A tryptophan in a surface loop is the most distinctive residue of this site on a bacterial DUF5615 domain-containing protein. It belongs to a largely hydrophobic patch bordered by charged side chains. The binder is a nanobody, and numbering runs sequentially along each chain.

Target: MSQLILDDQLDVTEVLVPIRKWITAQRLQDLRPGELVRDDRVPEILLTLQSPTFVTIDQDFWDVRLCHPDYCILYFALRDDQQEILPGLLRTLLRRQEFRSRATRMGKVARVGTKAVAYWEFRVRLLKSIQWKIRRRR

Starting nanobody: QVQLQESGGGLVQAGGSLRLSCAASAAGSRLLYAGWYRQAPGKERAAAAAAYKNGGTYAADSVKGRFTISRDNAKNTVYLQMNSLKPEDTAVYYCAAVFDDDDDPAYWGQGTQVTVSS

Predicted structure:
């Protein structure tokens, strides 16, 4: 249903609400009300959904072993106090061909930084990267 | 600027062992992730093994139980111990790495040839 599934540690006001203005999104706890979902169970839950993109700031999710053709994991390399940056960074990422569509994202596990993205694809699990430059206007 | 240098490749008979090394000349930054990739003639480059910051490891099914990855964080060096080598392990092996505070693209070594004869 929703394209994006947000990790429970992500702030509603700073992250979920801004994201929902332009893409369907819900939190992991909305799928499992009243349940504490451990990190190691997240992949199983994603496999019950239709082509989900999981969004997190937990570096443990940037793990080549998590690659799977039926979901995408986006790990944003941000501190907990930097969550306000995530919606804009996500929008920039999804403008890239490599991440634009739900289908194109499947099988990717990515580390998204402010200047570059490093990611694996499921089939060959080759580490790939995209450099993006934040161009400063005068 | 970070540079990765692989070493330890060569010719070995089937059943033998090799140890590959990947040394990073990276100032001040902690190695977040390192992986060994291989490319056999006519095939795509694929992951063989990887080590994570928190001690977890990955090994492709074709090398599980035979290849062991390890790290020496003080030296920014990653090792791949390859045991029970088979002719199908013949490939160019590449090291790839990502550093904790580095926004640059992932770094790749030049590759080292491993040839396993029957």

Every structure and effect on binding described here is computed, with nothing measured.

At the start, nanobody Tyr33 and Val98 rest against that tryptophan, target Trp62. Framework residues Tyr37 and Trp108 cover target Leu126 and Leu127, while CDR2 lies along the target from Gln59 to Arg65. Each variant is built on the best design so far, called the template.

## Y33F

Is the Y33F variant worth synthesizing if my goal is tighter binding?

Prediction: Yes, likely worth it. In CDR1, Phe33 keeps the tyrosine's contacts with target Trp62 and Trp120 and adds Leu127. Shedding the hydroxyl probably suits these nonpolar neighbours. Nanobody Val98 also reaches Leu127, and Tyr37 moves its hydrogen bond from target Trp120 to the Arg125 backbone. This variant becomes the template.

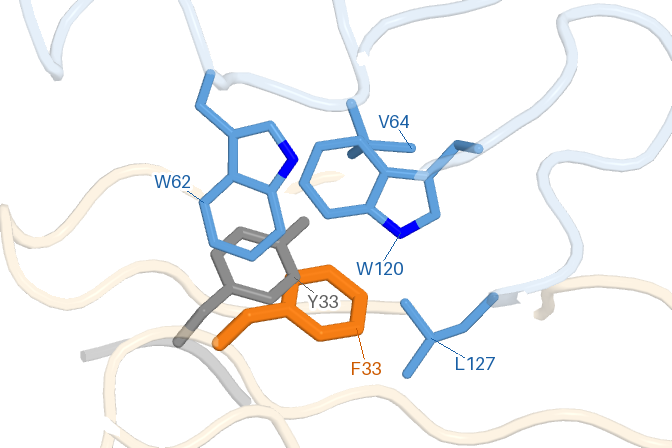
Y33F, with the old side chain in gray, the new one in orange, and target Trp62, Val64, Trp120 and Leu127 in blue. Throughout, dashed lines are the polar contacts of just the one model drawn; a bond that most other predictions lack is treated as absent in the text.

## F33K

In what direction, if any, would F33K move binding?

Prediction: Sharply downward. No reliable complex emerges. Lysine replaces the ring lying against target Trp62, Trp120 and Leu127, and burying a charge there is probably costly. Phe33 stays.

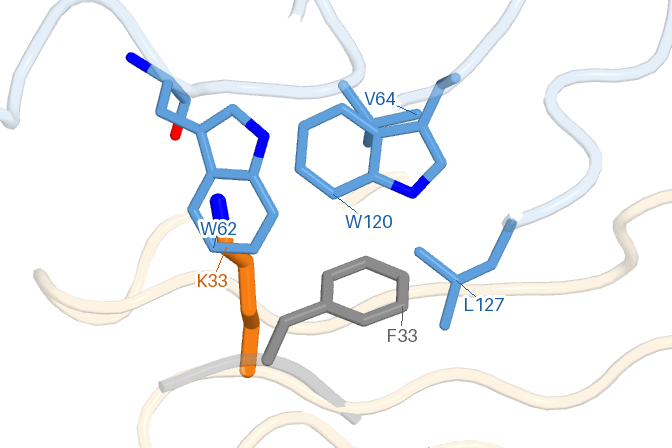
F33K overlaid on the template's pose, with target Trp62, Val64, Trp120 and Leu127.

## T57I and D100E

If built, would a variant with T57I and D100E beat the template?

Prediction: Probably not; it would fall far short. In the template, Thr57 in CDR2 only grazes target Arg65, as Asp100 in CDR3 does Arg111. Such marginal contacts do not explain why the variant has no convincing placement, and neither substitution can be blamed alone.

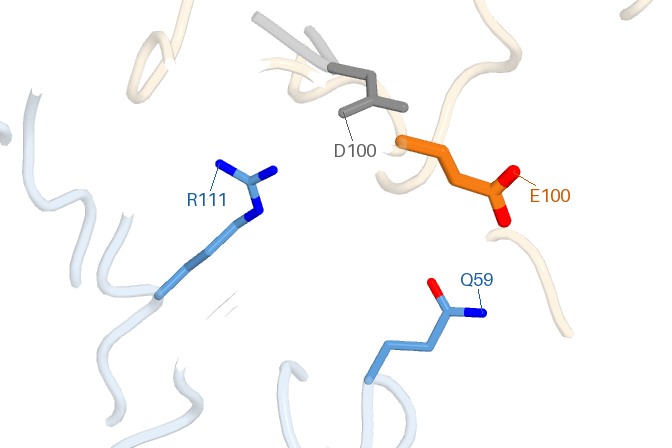
D100E with target Gln59 and Arg111.

## A97Y

In the model, does A97Y tighten or loosen the complex?

Prediction: It loosens the complex. Ala97, at the base of CDR3, brushes target Leu127, whereas tyrosine finds no lasting partner on the target. Nanobody Tyr37 regains its hydrogen bond to target Trp120, which suggests that the added bulk shifts nearby packing.

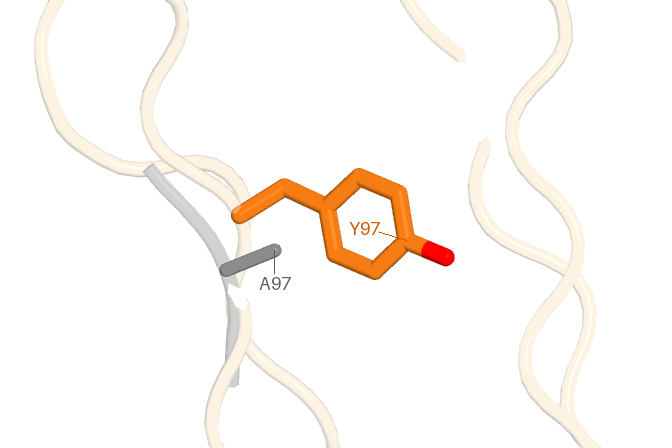
A97Y, with no target residue near enough to draw.

## T57K

Does T57K make this a better or a worse binder?

Prediction: Neither; it stays comparable. Lysine, like threonine, only skims target Arg65, so the new charge can probably stay in solvent. The template keeps Thr57.

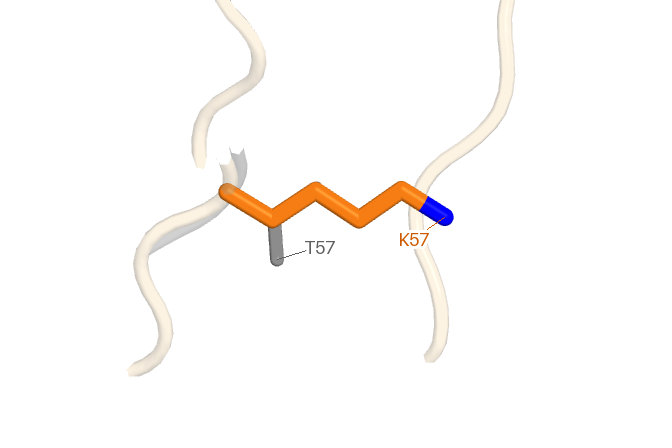
T57K, with no target residue close enough to show.

## D103P

How does D103P rate: better, worse or equivalent?

Prediction: A far worse binder. Asp103 in CDR3 lies against target Lys115 and forms a salt bridge with it. Proline removes the charge and restricts the backbone, either of which could explain why the model finds no dependable binding arrangement.

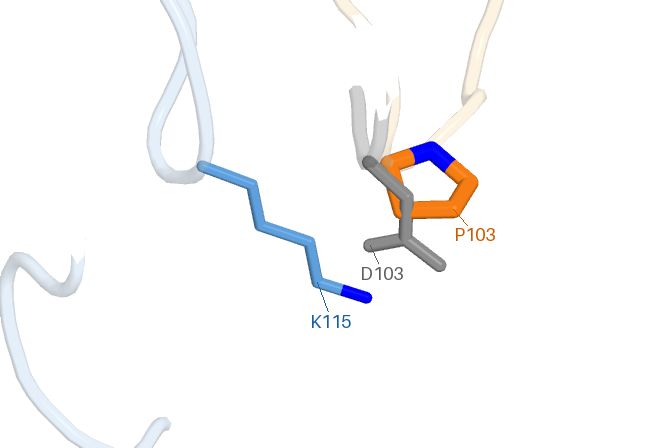
D103P beside target Lys115.

## N54E and Y58R

Is a variant with N54E and Y58R worth making for tighter binding?

Prediction: No, it probably binds far worse. In the template's CDR2, Asn54 lightly touches target Asp60, and Tyr58 lies across Val64, Arg65 and Arg125. The variant cannot be placed with confidence. Each substitution would bring like charges together, and Y58R also removes a ring, so either or both may be responsible.

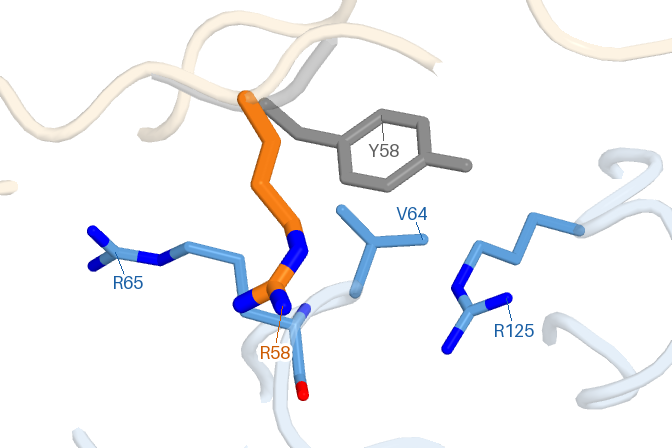
Y58R overlaid on the template's pose, with target Val64, Arg65 and Arg125.

## F33Y and A106S

Which way, if any, would F33Y with A106S move binding?

Prediction: Steeply downward. Both Phe33 and CDR3's Ala106 touch target Leu127 in the template, and adding a hydroxyl to each leaves no trustworthy complex. This variant amounts to the starting nanobody plus A106S, which casts suspicion on a polar serine beside the leucine, although it also gives up the benefit of Phe33.

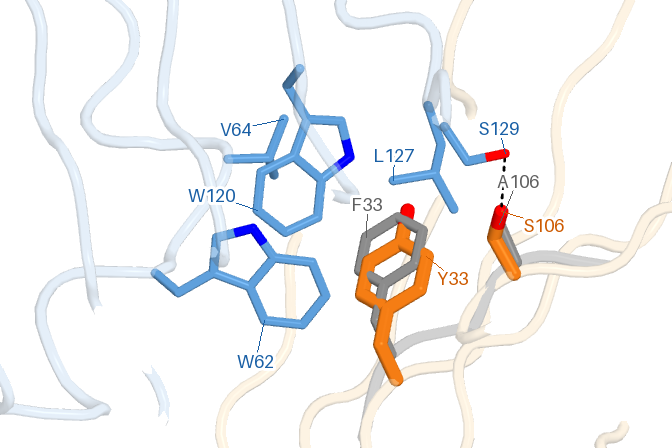
F33Y and A106S with target Trp62, Val64, Trp120, Leu127 and Ser129.

## D104R

Would a D104R variant outdo the template at binding?

Prediction: Probably not; they would be even. This CDR3 position trades a faint contact with target Gln131 for one with Ala116. Nanobody Val98 gains target Ala118, and nanobody Asp102 reaches Gly113 and the Thr114 backbone, without net benefit. Tolerance of a reversed charge suggests a peripheral position. Asp104 stays.

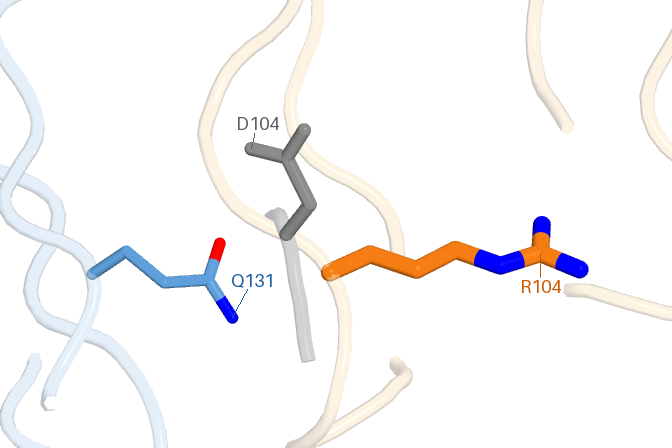
D104R near target Gln131.

## P105V

Does P105V tighten or loosen the modelled complex?

Prediction: It loosens it. Pro105 in CDR3 sits on target Ala116 and Ala118, while valine meets Gln131 instead. Nanobody Asp103 loses its salt bridge to target Lys115, and the hydrogen bonds of nanobody Tyr52 rearrange. Proline's rigidity may hold CDR3 in a shape that supports the bridge.

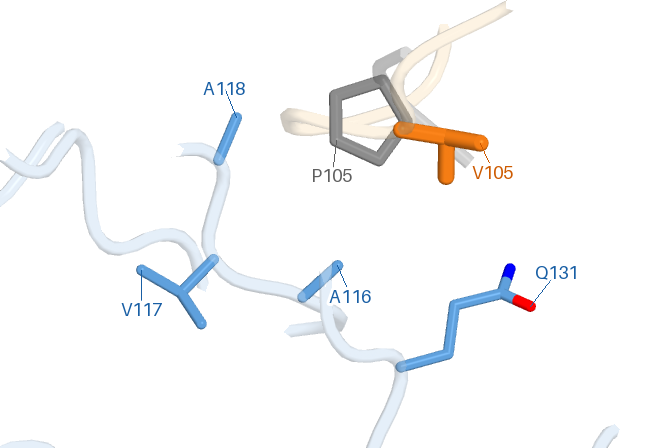
P105V with target Ala116, Val117, Ala118 and Gln131.

## K53L

Would you expect a better or a worse binder from K53L?

Prediction: Neither; the two are comparable. Lys53 in CDR2 donates a hydrogen bond to target Gln59, and leucine makes no persistent contact. That bond seems to be worth little, perhaps because water competes for it. The template is unchanged.

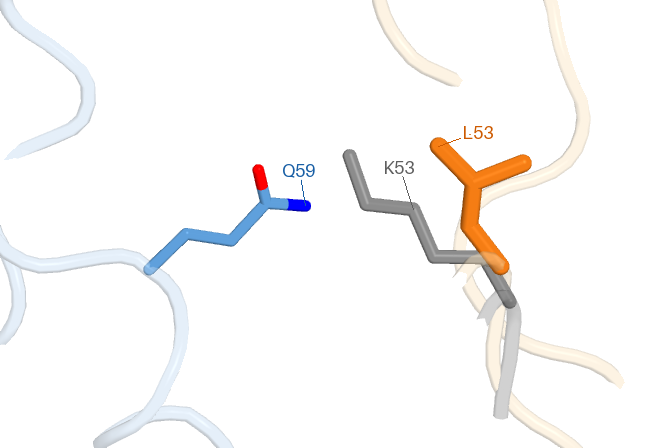
K53L near target Gln59.

## D102G and D103T

Is a variant with D102G and D103T better, worse or equivalent?

Prediction: A much worse binder. It has no credible docked position. In CDR3, Asp102 has no regular target partner, but Asp103 pairs with target Lys115. Losing that salt bridge would fit the D103P result too, though glycine may also make the loop too flexible.

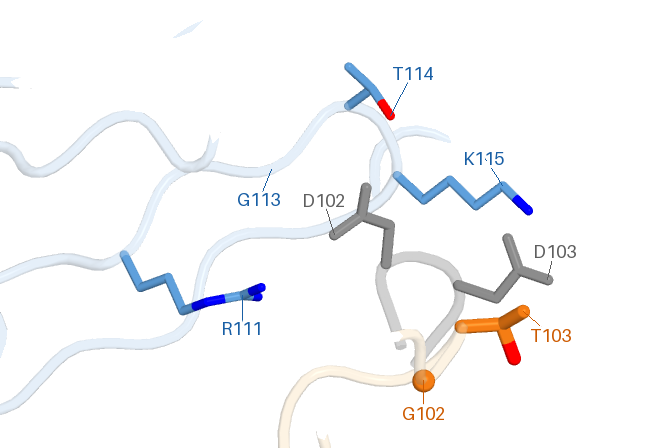
D102G and D103T with target Arg111, Gly113, Thr114 and Lys115.

## Y52T and D100E

For tighter binding, is a variant with Y52T and D100E worth synthesizing?

Prediction: Yes, a large gain is expected. Tyr52 in CDR2 hydrogen-bonds to target Asp63 and the backbone of Val64 and Arg65, whereas threonine scarcely reaches them. In CDR3, Glu100 forms a hydrogen bond through its backbone to target Arg111. Nanobody Lys53 settles against target Gln59, and Tyr58 leaves target Arg65.

A smaller residue at 52 may let the nanobody seat better, or the new bond may matter more; neither substitution is tested alone. Both enter the template.

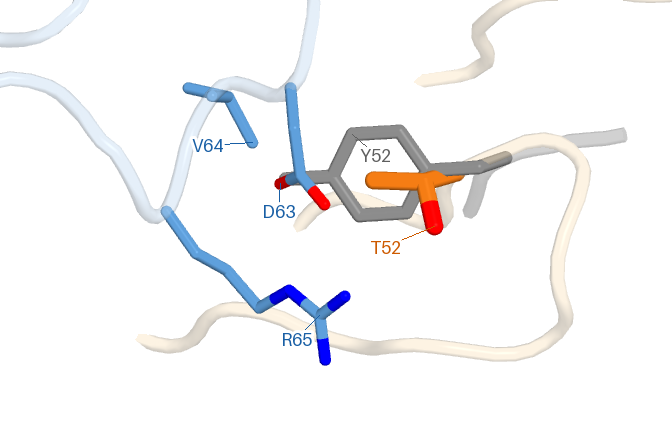
Y52T with target Asp63, Val64 and Arg65.

## T57I

In what direction, if any, would T57I alone move binding?

Prediction: No direction; it stays about level. Isoleucine remains at the fringe of target Arg65, and nanobody Tyr37 loses its packing against target Leu127 at no evident cost. Ile57 and Glu100 coexist here, so their earlier failure appears to depend on having Tyr52. The template keeps Thr57.

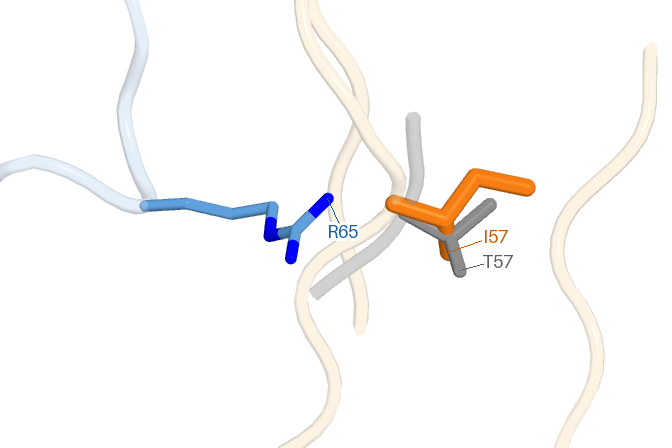
T57I near target Arg65.

## T57I and A106S

Would a variant combining T57I and A106S beat the template?

Prediction: Probably not; it would trail far behind. Ile57 still hardly meets target Arg65. Ser106 keeps alanine's contact with target Leu127 and even adds a hydrogen bond to Ser129. Since T57I alone is neutral, the loss points to A106S, at least in this pairing. The new bond may not repay the cost of stripping water from a hydroxyl beside leucine.

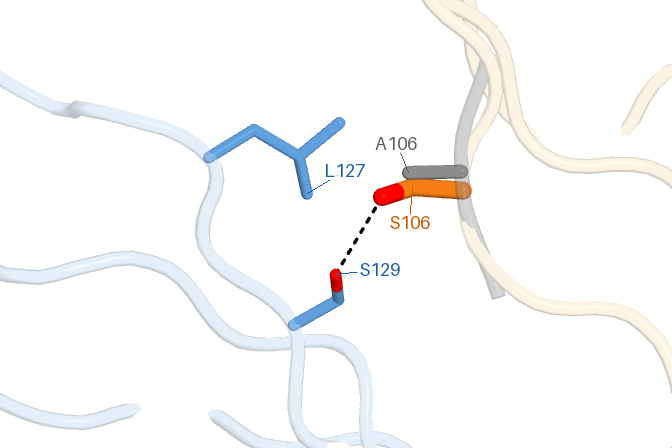
A106S with target Leu127 and Ser129.

## What does this target want from a binder?

The best design carries Y33F, Y52T and D100E. Its complex is modelled with confidence, and it is predicted to bind far better than the starting nanobody.

Final nanobody: QVQLQESGGGLVQAGGSLRLSCAASAAGSRLLFAGWYRQAPGKERAAAAAATKNGGTYAADSVKGRFTISRDNAKNTVYLQMNSLKPEDTAVYYCAAVFEDDDDPAYWGQGTQVTVSS

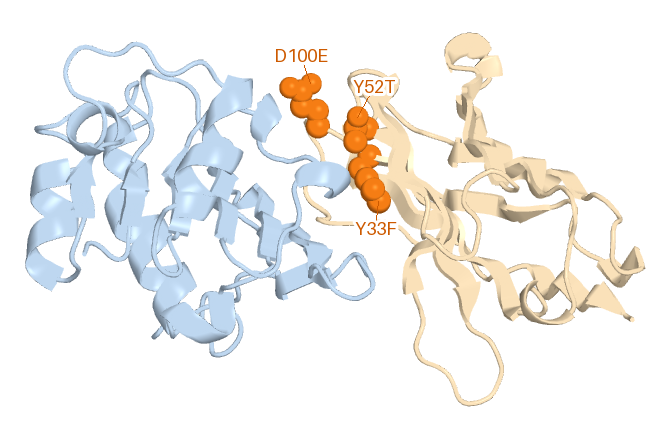
The final complex, with the target in pale blue, the nanobody in pale orange, and the side chains changed by Y33F, Y52T and D100E as orange spheres.

The predictions favor a nonpolar centre, with nanobody Phe33 against target Trp62, Val64, Trp120 and Leu127, and Ala106 against Leu127. Nanobody Tyr37, Val98 and Trp108 complete this cover, and Ala47 pairs backbone to backbone with target Val124, though no variant tests these four.

Around that centre, they favor an acidic Asp103 facing target Lys115, a rigid Pro105, and the smaller Thr52 together with Glu100. The aromatic Tyr58 is probably worth keeping, although it is only changed alongside Asn54. Nanobody positions 53, 57 and 104 tolerate the single substitutions tried.

They disfavor lysine at nanobody position 33, a bulky ring at 97, serine at 106 and, less certainly, charges that match those on the facing target surface. Hydrogen bonds alone are a poor guide here: the best design gives up those of Tyr52, while a variant that adds one at position 106 is predicted to bind far worse.